Designing a minibinder for a CarD-like protein

How can one small chain cover greasy side chains that lie among charged ones, while also satisfying the hydrogen bonds of an exposed strand? This is the problem posed by our target, a CarD-like/TRCF RNAP-interacting domain-containing protein from Eubacteriales. All structures and binding outcomes here come from a predictive model, not from measurement.

Target sequence: MFSKNELIIYNNEGVCRVDDICPLKEMANSDRLYYKLSPIYGKGSIFIPVDTKVFMRPVITKTEALNLISKIPEIESKELNNCNQKQLTEQYQSSLFSHDCEDLVRLIKTVYFKSKKQAEKGKKPSQTDQRYMKRAEELLNGELAVALDIKYEDVPEYIENELASNLSLTEELQCC

Starting binder: QKKKRRRRRRRRKTFTTVLARIFEGEEGEEEEVDEEEEEEDREFWRQMNEKYDKKLLKKAGQPPPIYIYSNQ

Folding the sequences together gives this model.
């Protein structure tokens, strides 16, 4: 049960704030309570039953965000050999709808390295690849911004600086 | 690296920028934001999420979510 003003992940909508928990007057003969959600990076409102089967979780903590960032270099991309367009889309959708930040990183890295290989052959990235990569980035950066208490647009630079510091420490610990 | 930095200005870094720095040792290319393209993408994903939610909730026997889009 989430509380008023709590920041949560709702399905594939990204970070939302719980604005209210109330019955809907328009639903006659129903005492069912609804969350009123406001996407923090978007507009509008979403009303869902508090007992919904649609995925909801709290935003990850700062500690969890820092741990995720430290793992970015080590998260392995997926091999997507011999996938037709429908199979590829299903794989990308599975990653997006798992609601797991690590899966978002994996999707982004998968598309990144696939695009690098295509560029070596003189091919352009597919529109499907770019669409899913961009969405995964939006979801990931939106959650990290909240978890780290920084601006959305500052997330990429924050990640770079954090990882650069970690790599410097690792290099200093190597012998000779 | 034999050459000086080629990037003259930043507009907005992306996760691709981060990955380029980490795995290639390159300064990543910043993406120019296209407001119309971003709105089209948001509408695409909104529609996708609505379809997904409706299908899931119908199977569960739950009422569909209600989306109210602000119009002022």
């Amino acid at each position: 049960m989430f509380s008023k003003n709590e920041l949560i992940i709702y399905n594939n909508e990204g970070v939302c704030r719980v604005d209210d928990i109330c019955p809907l007057k328009e639903m006659a003969n129903s005492d069912r309570l609804y969350y009123k959600l406001s996407p923090i990076y978007g507009k509008g409102s979403i009303f869902i039953p508090v007992d919904t089967k649609v995925f909801m979780r709290p935003v990850i903590t700062k500690t969890e965000a820092l741990n995720l960032i430290s793992k970015i270099p080590e998260i392995e991309s997926k091999e997507l050999n011999n996938c037709n367009q429908k199979q590829l889309t299903e794989q990308y959708q599975s990653s997006l709808f798992s609601h797991d930040c690590e899966d978002l990183v994996r999707l982004i890295k998968t598309v990144y390295f696939k695009s690098k290989k295509q560029a070596e052959k003189g091919k352009k990235p597919s529109q499907t690849d770019q669409r899913y990569m961009k969405r995964a980035e939006e979801l990931l950066n939106g959650e990290l911004a909240v978890a780290l208490d920084i601006k959305y647009e500052d997330v990429p630079e924050y990640i770079e600086n954090e990882l650069a510091s970690n790599l410097s420490l690792t290099e200093e610990l190597q012998c000779c | 690296q034999k050459k000086k930095r080629r990037r003259r200005r930043r507009r907005r870094k992306t996760f691709t920028t981060v990955l380029a720095r980490i795995f290639e040792g390159e300064e990543g290319e910043e993406e120019e934001v296209d407001e119309e393209e971003e709105e089209e993408d948001r509408e695409f994903w909104r529609q996708m999420n609505e379809k997904y939610d409706k299908k899931l909730l119908k199977k569960a026997g739950q009422p569909p979510p209600i989306y109210i889009y602000s119009n002022q």

The binder's first helix lies against target residues including Ile108, Tyr112 and Ile159. Its second runs past the target's Arg131 toward Val54, and its third strand pairs with the target's Ser45 and Phe47. Mutations always refer to the binder. Each candidate is made from, and compared with, the best design so far, called the baseline.

The first candidate, p.Lys13Leu with p.Trp45Phe, is predicted to be neutral. Loop residue 13 gives up its salt bridge to target Glu160 but still touches Pro156. In the second helix, phenylalanine meets the same target residues as tryptophan (Leu96, Arg131, Tyr132 and Arg135), suggesting that a smaller ring suffices. The baseline stays.

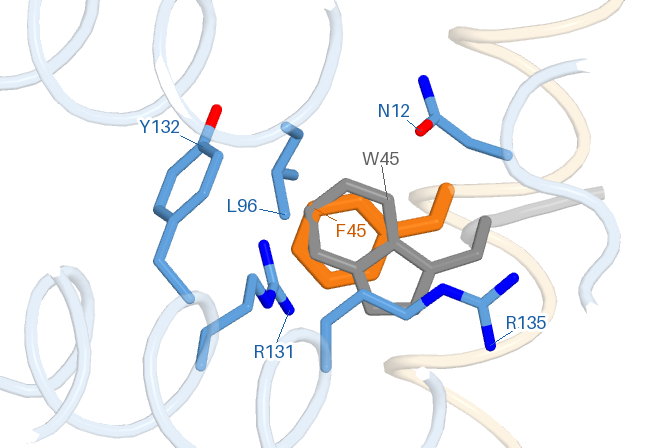
Mutation p.Trp45Phe near target Leu96, Arg131, Tyr132 and Arg135, with the old side chain gray, the new one orange and target residues blue. Each close-up shows one of several predicted models, with close polar atoms joined by dashes; a bond that most other predictions lack is treated as absent in the text.

Combining p.Asn49Val and p.Leu57Met in the second helix brings no predicted change. Valine cannot keep asparagine's hydrogen bond to the backbone of target Asn12, while methionine reaches beyond target Val54 to Ile48 and Pro49. The effects may offset each other, and neither mutation is kept.

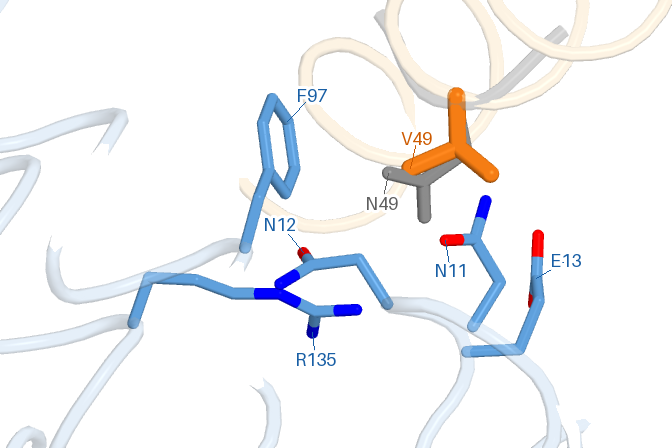
Mutation p.Asn49Val beside target Asn11, Asn12 and Glu13.

The pair p.Arg10His and p.Ser70Trp is predicted to be harmless, leaving the baseline in place. Position 10, in the first strand, has no lasting contact either way. Tryptophan fills out a loop position that hardly met the target, touching its Glu13, Pro39 and Ile46. Added contact need not mean improvement.

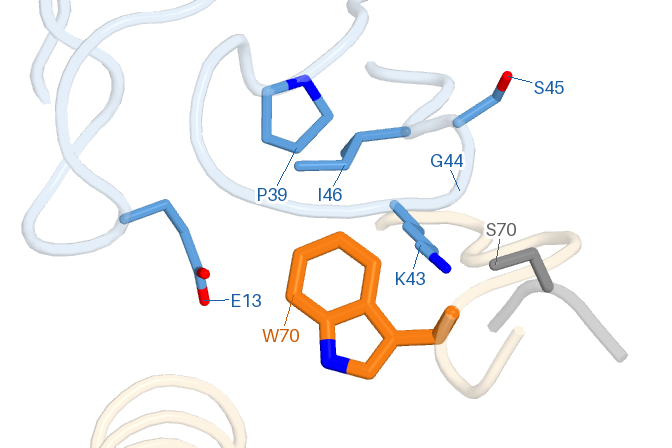
Mutation p.Ser70Trp near target Glu13, Pro39 and Ile46, with the old binder overlaid on the new pose.

With p.Arg21Gly and p.Gln62Arg, the binder is less likely to bind, by the model. Glycine loses contact with target Glu160 and may loosen the first helix. Loop residue 62 exchanges hydrogen bonds to the backbone of target Asp51 and Lys53 for a salt bridge to Asp51, bringing positive charge close to Lys53. Either mutation could be responsible, and both are dropped.

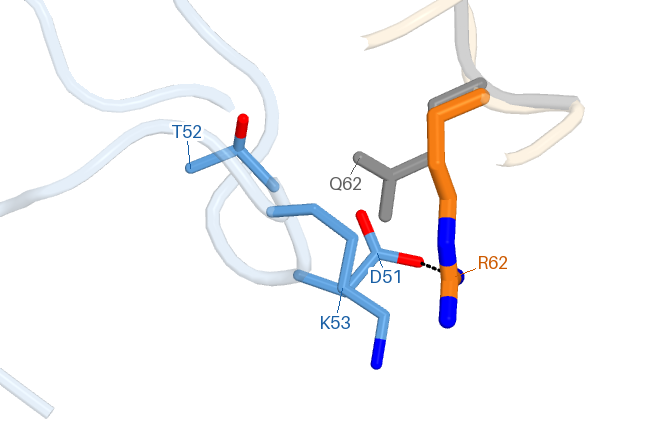
Mutation p.Gln62Arg beside target Asp51, Thr52 and Lys53.

In the first helix, p.Arg21Pro with p.Glu24Asp is predicted to be neutral. Binder residues 21 and 13 both let go of target Glu160. Aspartate, however, forms a salt bridge with target Lys116, which glutamate merely touched, and a hydrogen bond to Tyr112, perhaps compensating. The baseline is unchanged.

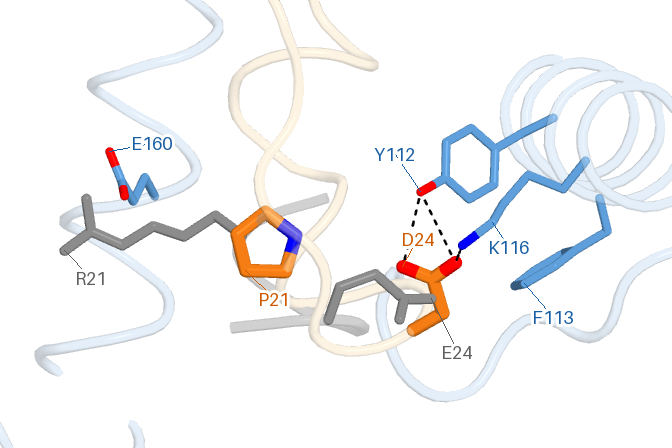
Mutations p.Glu24Asp and p.Arg21Pro with target Tyr112, Phe113, Lys116 and Glu160.

Neither gain nor loss is predicted for p.Arg10Thr with p.Glu24Val, and neither is retained. Position 10 remains out of contact, while residue 24 shifts from target Lys116 to Tyr112. A negative charge there appears dispensable.

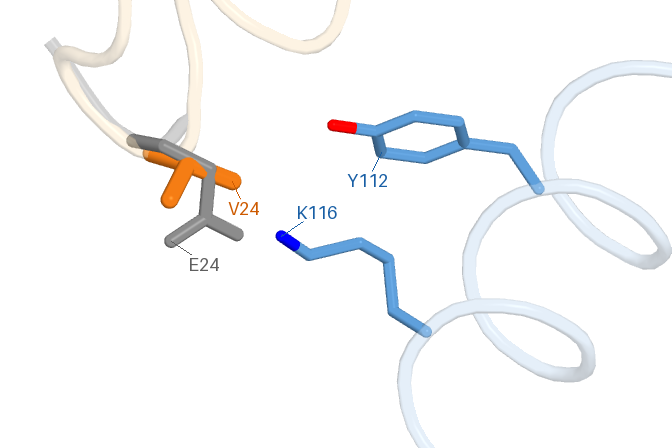
Mutation p.Glu24Val near target Tyr112 and Lys116.

The candidate carrying p.Thr16Ala and p.Trp45Phe is predicted to be beneficial and becomes the baseline. Residue 16 still touches target Tyr112, and residue 45 keeps its neighbors, while binder Met48 gains contact with target Gln93 and Phe97. Since p.Trp45Phe also appears in a neutral pair, alanine's preference for helices is a tempting explanation, but neither mutation is tested alone.

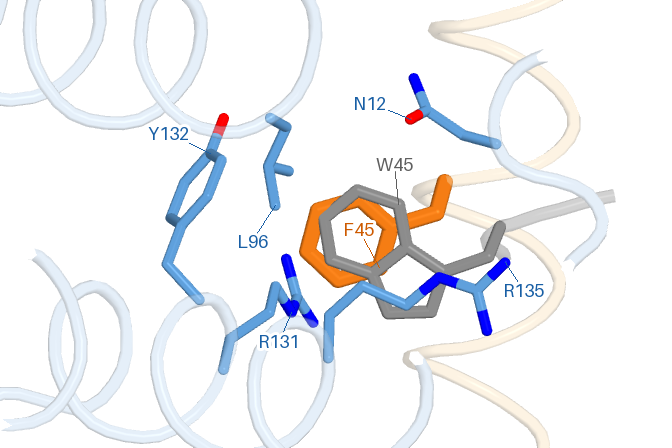
Mutation p.Trp45Phe among target Leu96, Arg131, Tyr132 and Arg135.

Introducing p.Leu56Gln and p.Leu57Glu gives a predicted loss. Both leucines, in the second helix, rest against target Val54; glutamine only grazes it, and glutamate has no steady partner. Polar side chains probably cover this hydrophobic spot poorly, and the leucines stay.

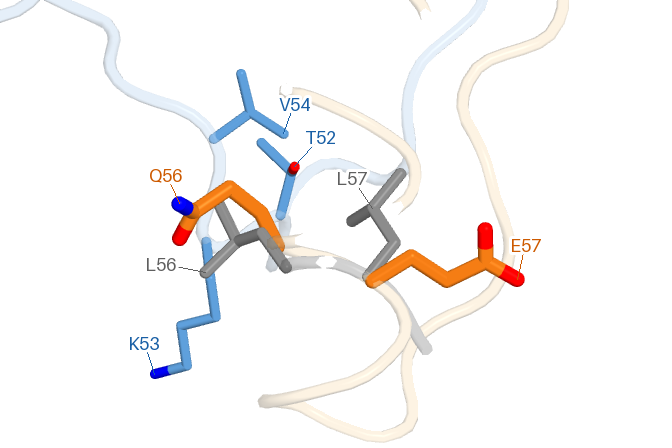
Mutations p.Leu56Gln and p.Leu57Glu near target Thr52, Lys53 and Val54.

Together, p.Thr14Met and p.Asn49His are predicted to be neutral. Loop residue 14 now leans on target Glu137, which it previously skimmed. Histidine moves residue 49's hydrogen bond from target Asn12 to Asn11 and reaches Phe97, but binder Tyr52 loses that same ring. Contacts seem largely redistributed, and the baseline holds.

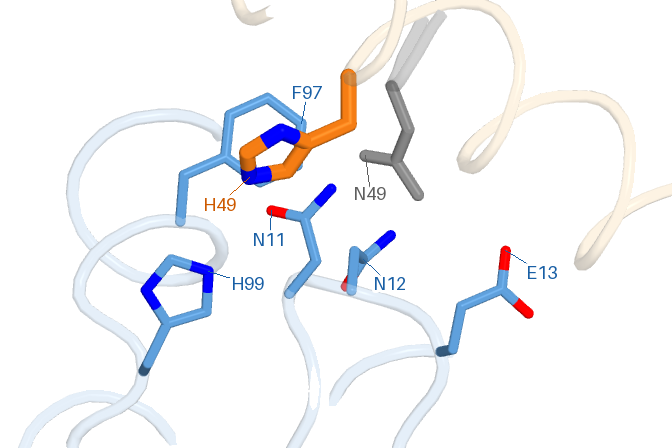
Mutation p.Asn49His beside target Asn11, Asn12 and Phe97.

Predicted binding is about the same with p.Ala16Leu and p.Asp41Leu. Residue 16 adds target Met133 to its contact with Tyr112. In the second helix, residue 41 loses its salt bridge to target Arg131 but lies against Arg131 and Lys134, whose long hydrocarbon stems can accommodate leucine. Neither mutation is adopted.

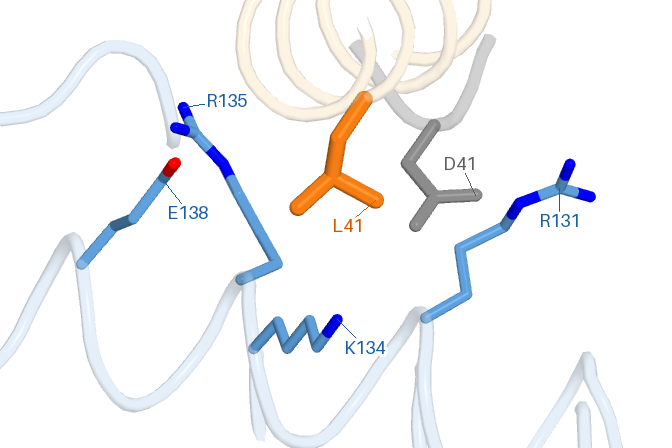
Mutation p.Asp41Leu near target Arg131 and Lys134.

The combination of p.Phe15Gln and p.Leu57Phe is predicted to destabilize the complex and is discarded. In the first helix, Phe15 sits among the target's Ile72, Ile108, Leu140 and Ile159. Glutamine abandons these for a hydrogen bond to target Asn141. Leaving that hydrophobic pocket is a plausible cause, although residue 57, now spreading from target Val54 to Pro49 and Thr52, may contribute.

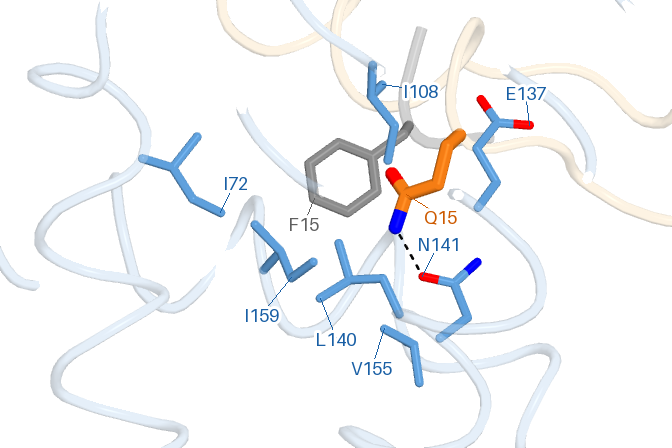
Mutation p.Phe15Gln among target Ile72, Ile108, Leu140, Asn141 and Ile159.

For p.Phe15Met with p.Asp41Gly, the result is a predicted gain, and both enter the baseline. Methionine keeps hydrophobic contact with target Ile108 and Ile159, though not Ile72 or Leu140. Glycine surrenders the salt bridge to target Arg131, which binder Glu37 takes over. These contacts suggest why the pair is tolerated but do not explain the improvement.

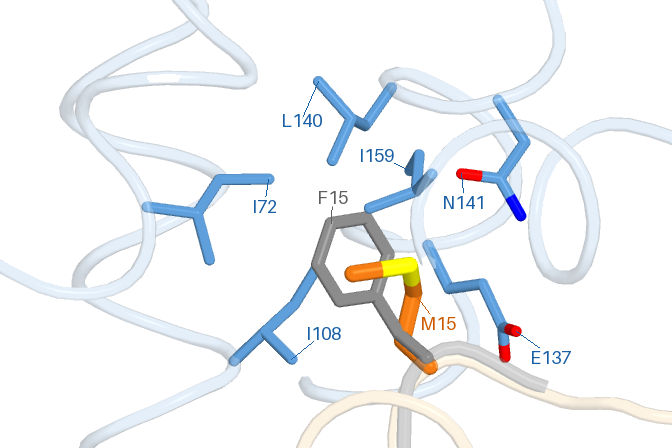
Mutation p.Phe15Met among target Ile108, Glu137 and Ile159.

Next, p.Val33Trp with p.Glu37Tyr is predicted to be deleterious. Residue 33, in the second strand, has no stable target contact before or after. Tyrosine at 37 forfeits the hydrogen bond to target Gln127 and the salt bridge to Arg131. Losing these probably matters, though tryptophan could also disturb the binder's fold. Both are set aside.

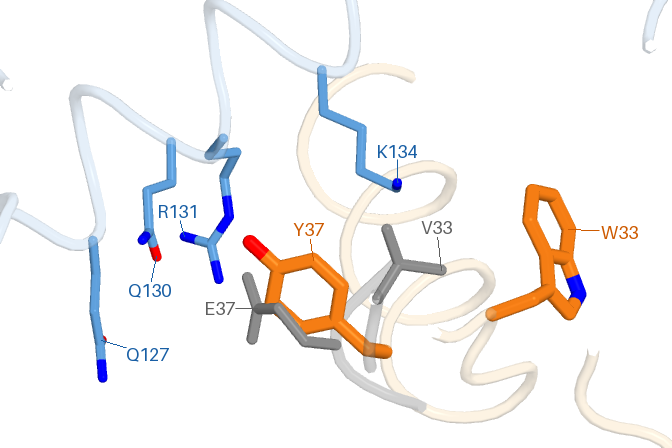
Mutations p.Glu37Tyr and p.Val33Trp with target Gln127, Gln130, Arg131 and Lys134.

Mutations p.Phe23Met and p.Ile68Trp are predicted to be harmless, and the baseline stands. In the first helix, methionine retains phenylalanine's contacts with target Pro73, Lys109 and Phe113. Strand residue 68 loses touch with target Phe47 but preserves its backbone hydrogen bond to Ser45, which may explain the tolerance.

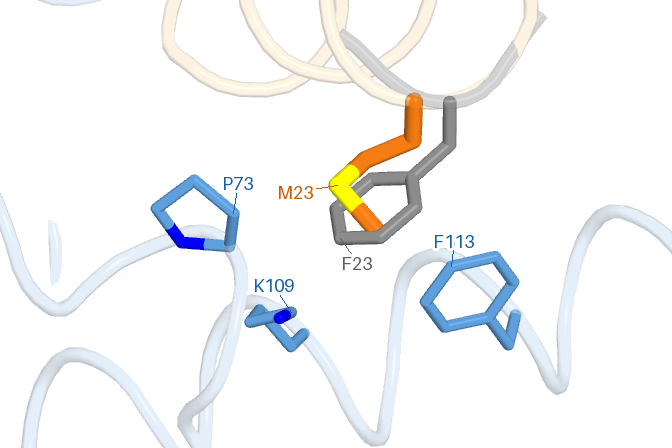
Mutation p.Phe23Met near target Pro73, Lys109 and Phe113.

On its own, p.Asp53Ala is predicted to be helpful and is carried forward. This second-helix residue loses its hydrogen bond to target Asn11 and most of its contact with Val54. Meanwhile, binder Asn49 gains a backbone hydrogen bond to target Asn11, binder Tyr67 bonds to target Tyr10, and binder Ile66 settles against target Phe47. Alanine may spare the cost of partly burying a charge while letting other residues fit better.

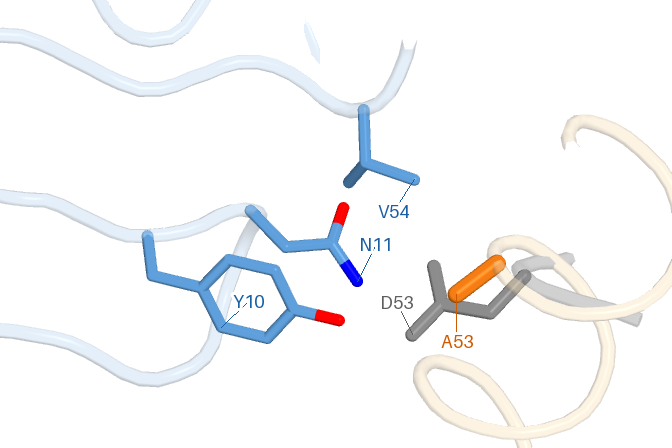
Mutation p.Asp53Ala beside target Tyr10, Asn11 and Val54.

Pairing p.Met48Phe with p.Tyr52His in the second helix is predicted to be neutral, so neither is kept. Residue 48 still meets target Gln93 and Phe97, and residue 52 still meets Phe97, although binder Asn49 loses its bond to target Asn11. This patch seems to accept different bulky side chains.

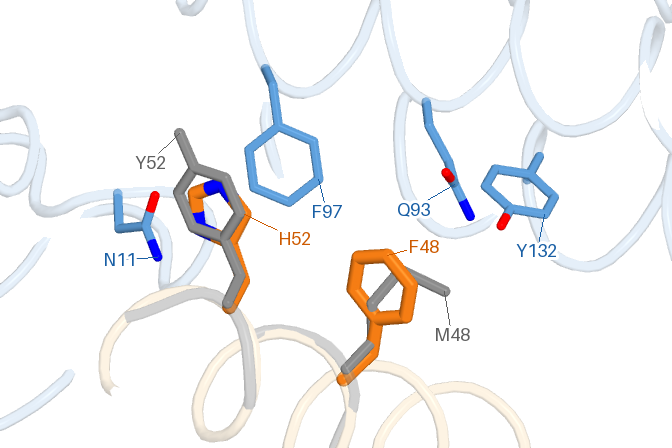
Mutations p.Met48Phe and p.Tyr52His near target Gln93 and Phe97.

The best design therefore carries p.Phe15Met, p.Thr16Ala, p.Asp41Gly, p.Trp45Phe and p.Asp53Ala, which together give a large predicted gain over the start and a confidently modelled interface.

Final binder: QKKKRRRRRRRRKTMATVLARIFEGEEGEEEEVDEEEEEEGREFFRQMNEKYAKKLLKKAGQPPPIYIYSNQ

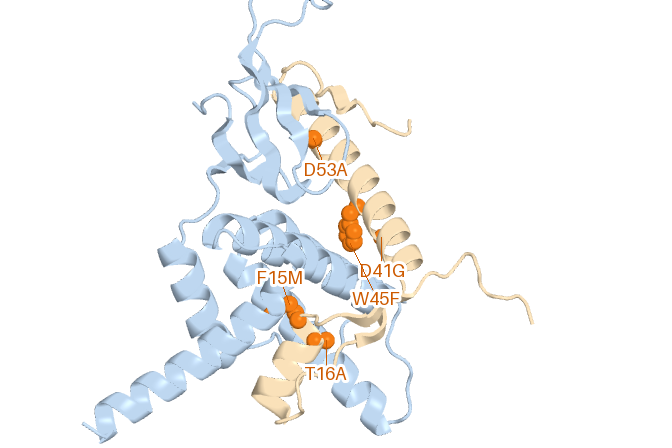
The final complex, with the target pale blue, the binder pale orange and side chains that differ from the start as orange spheres.

Against this target, the predictions favor hydrophobic anchors on both binder helices: methionine or phenylalanine at 15 for target Ile108 and Ile159, either one at 23 for target Phe113, an aromatic ring at 45 beside target Leu96 and Tyr132, and nonpolar residues at 56 and 57 over target Val54. Around these, the favored designs keep an acidic partner for target Arg131, glutamine at 62 to bond with the target's backbone, and strand pairing through binder residues 66 and 68.

The clearest single preference is for alanine over aspartate at binder position 53. The warnings are less certain because they come from paired mutations, but the predictions disfavor polar replacements at 15, 56 and 57, tyrosine in place of Glu37 when it alone forms the salt bridge to target Arg131, and glycine at 21 combined with arginine at 62.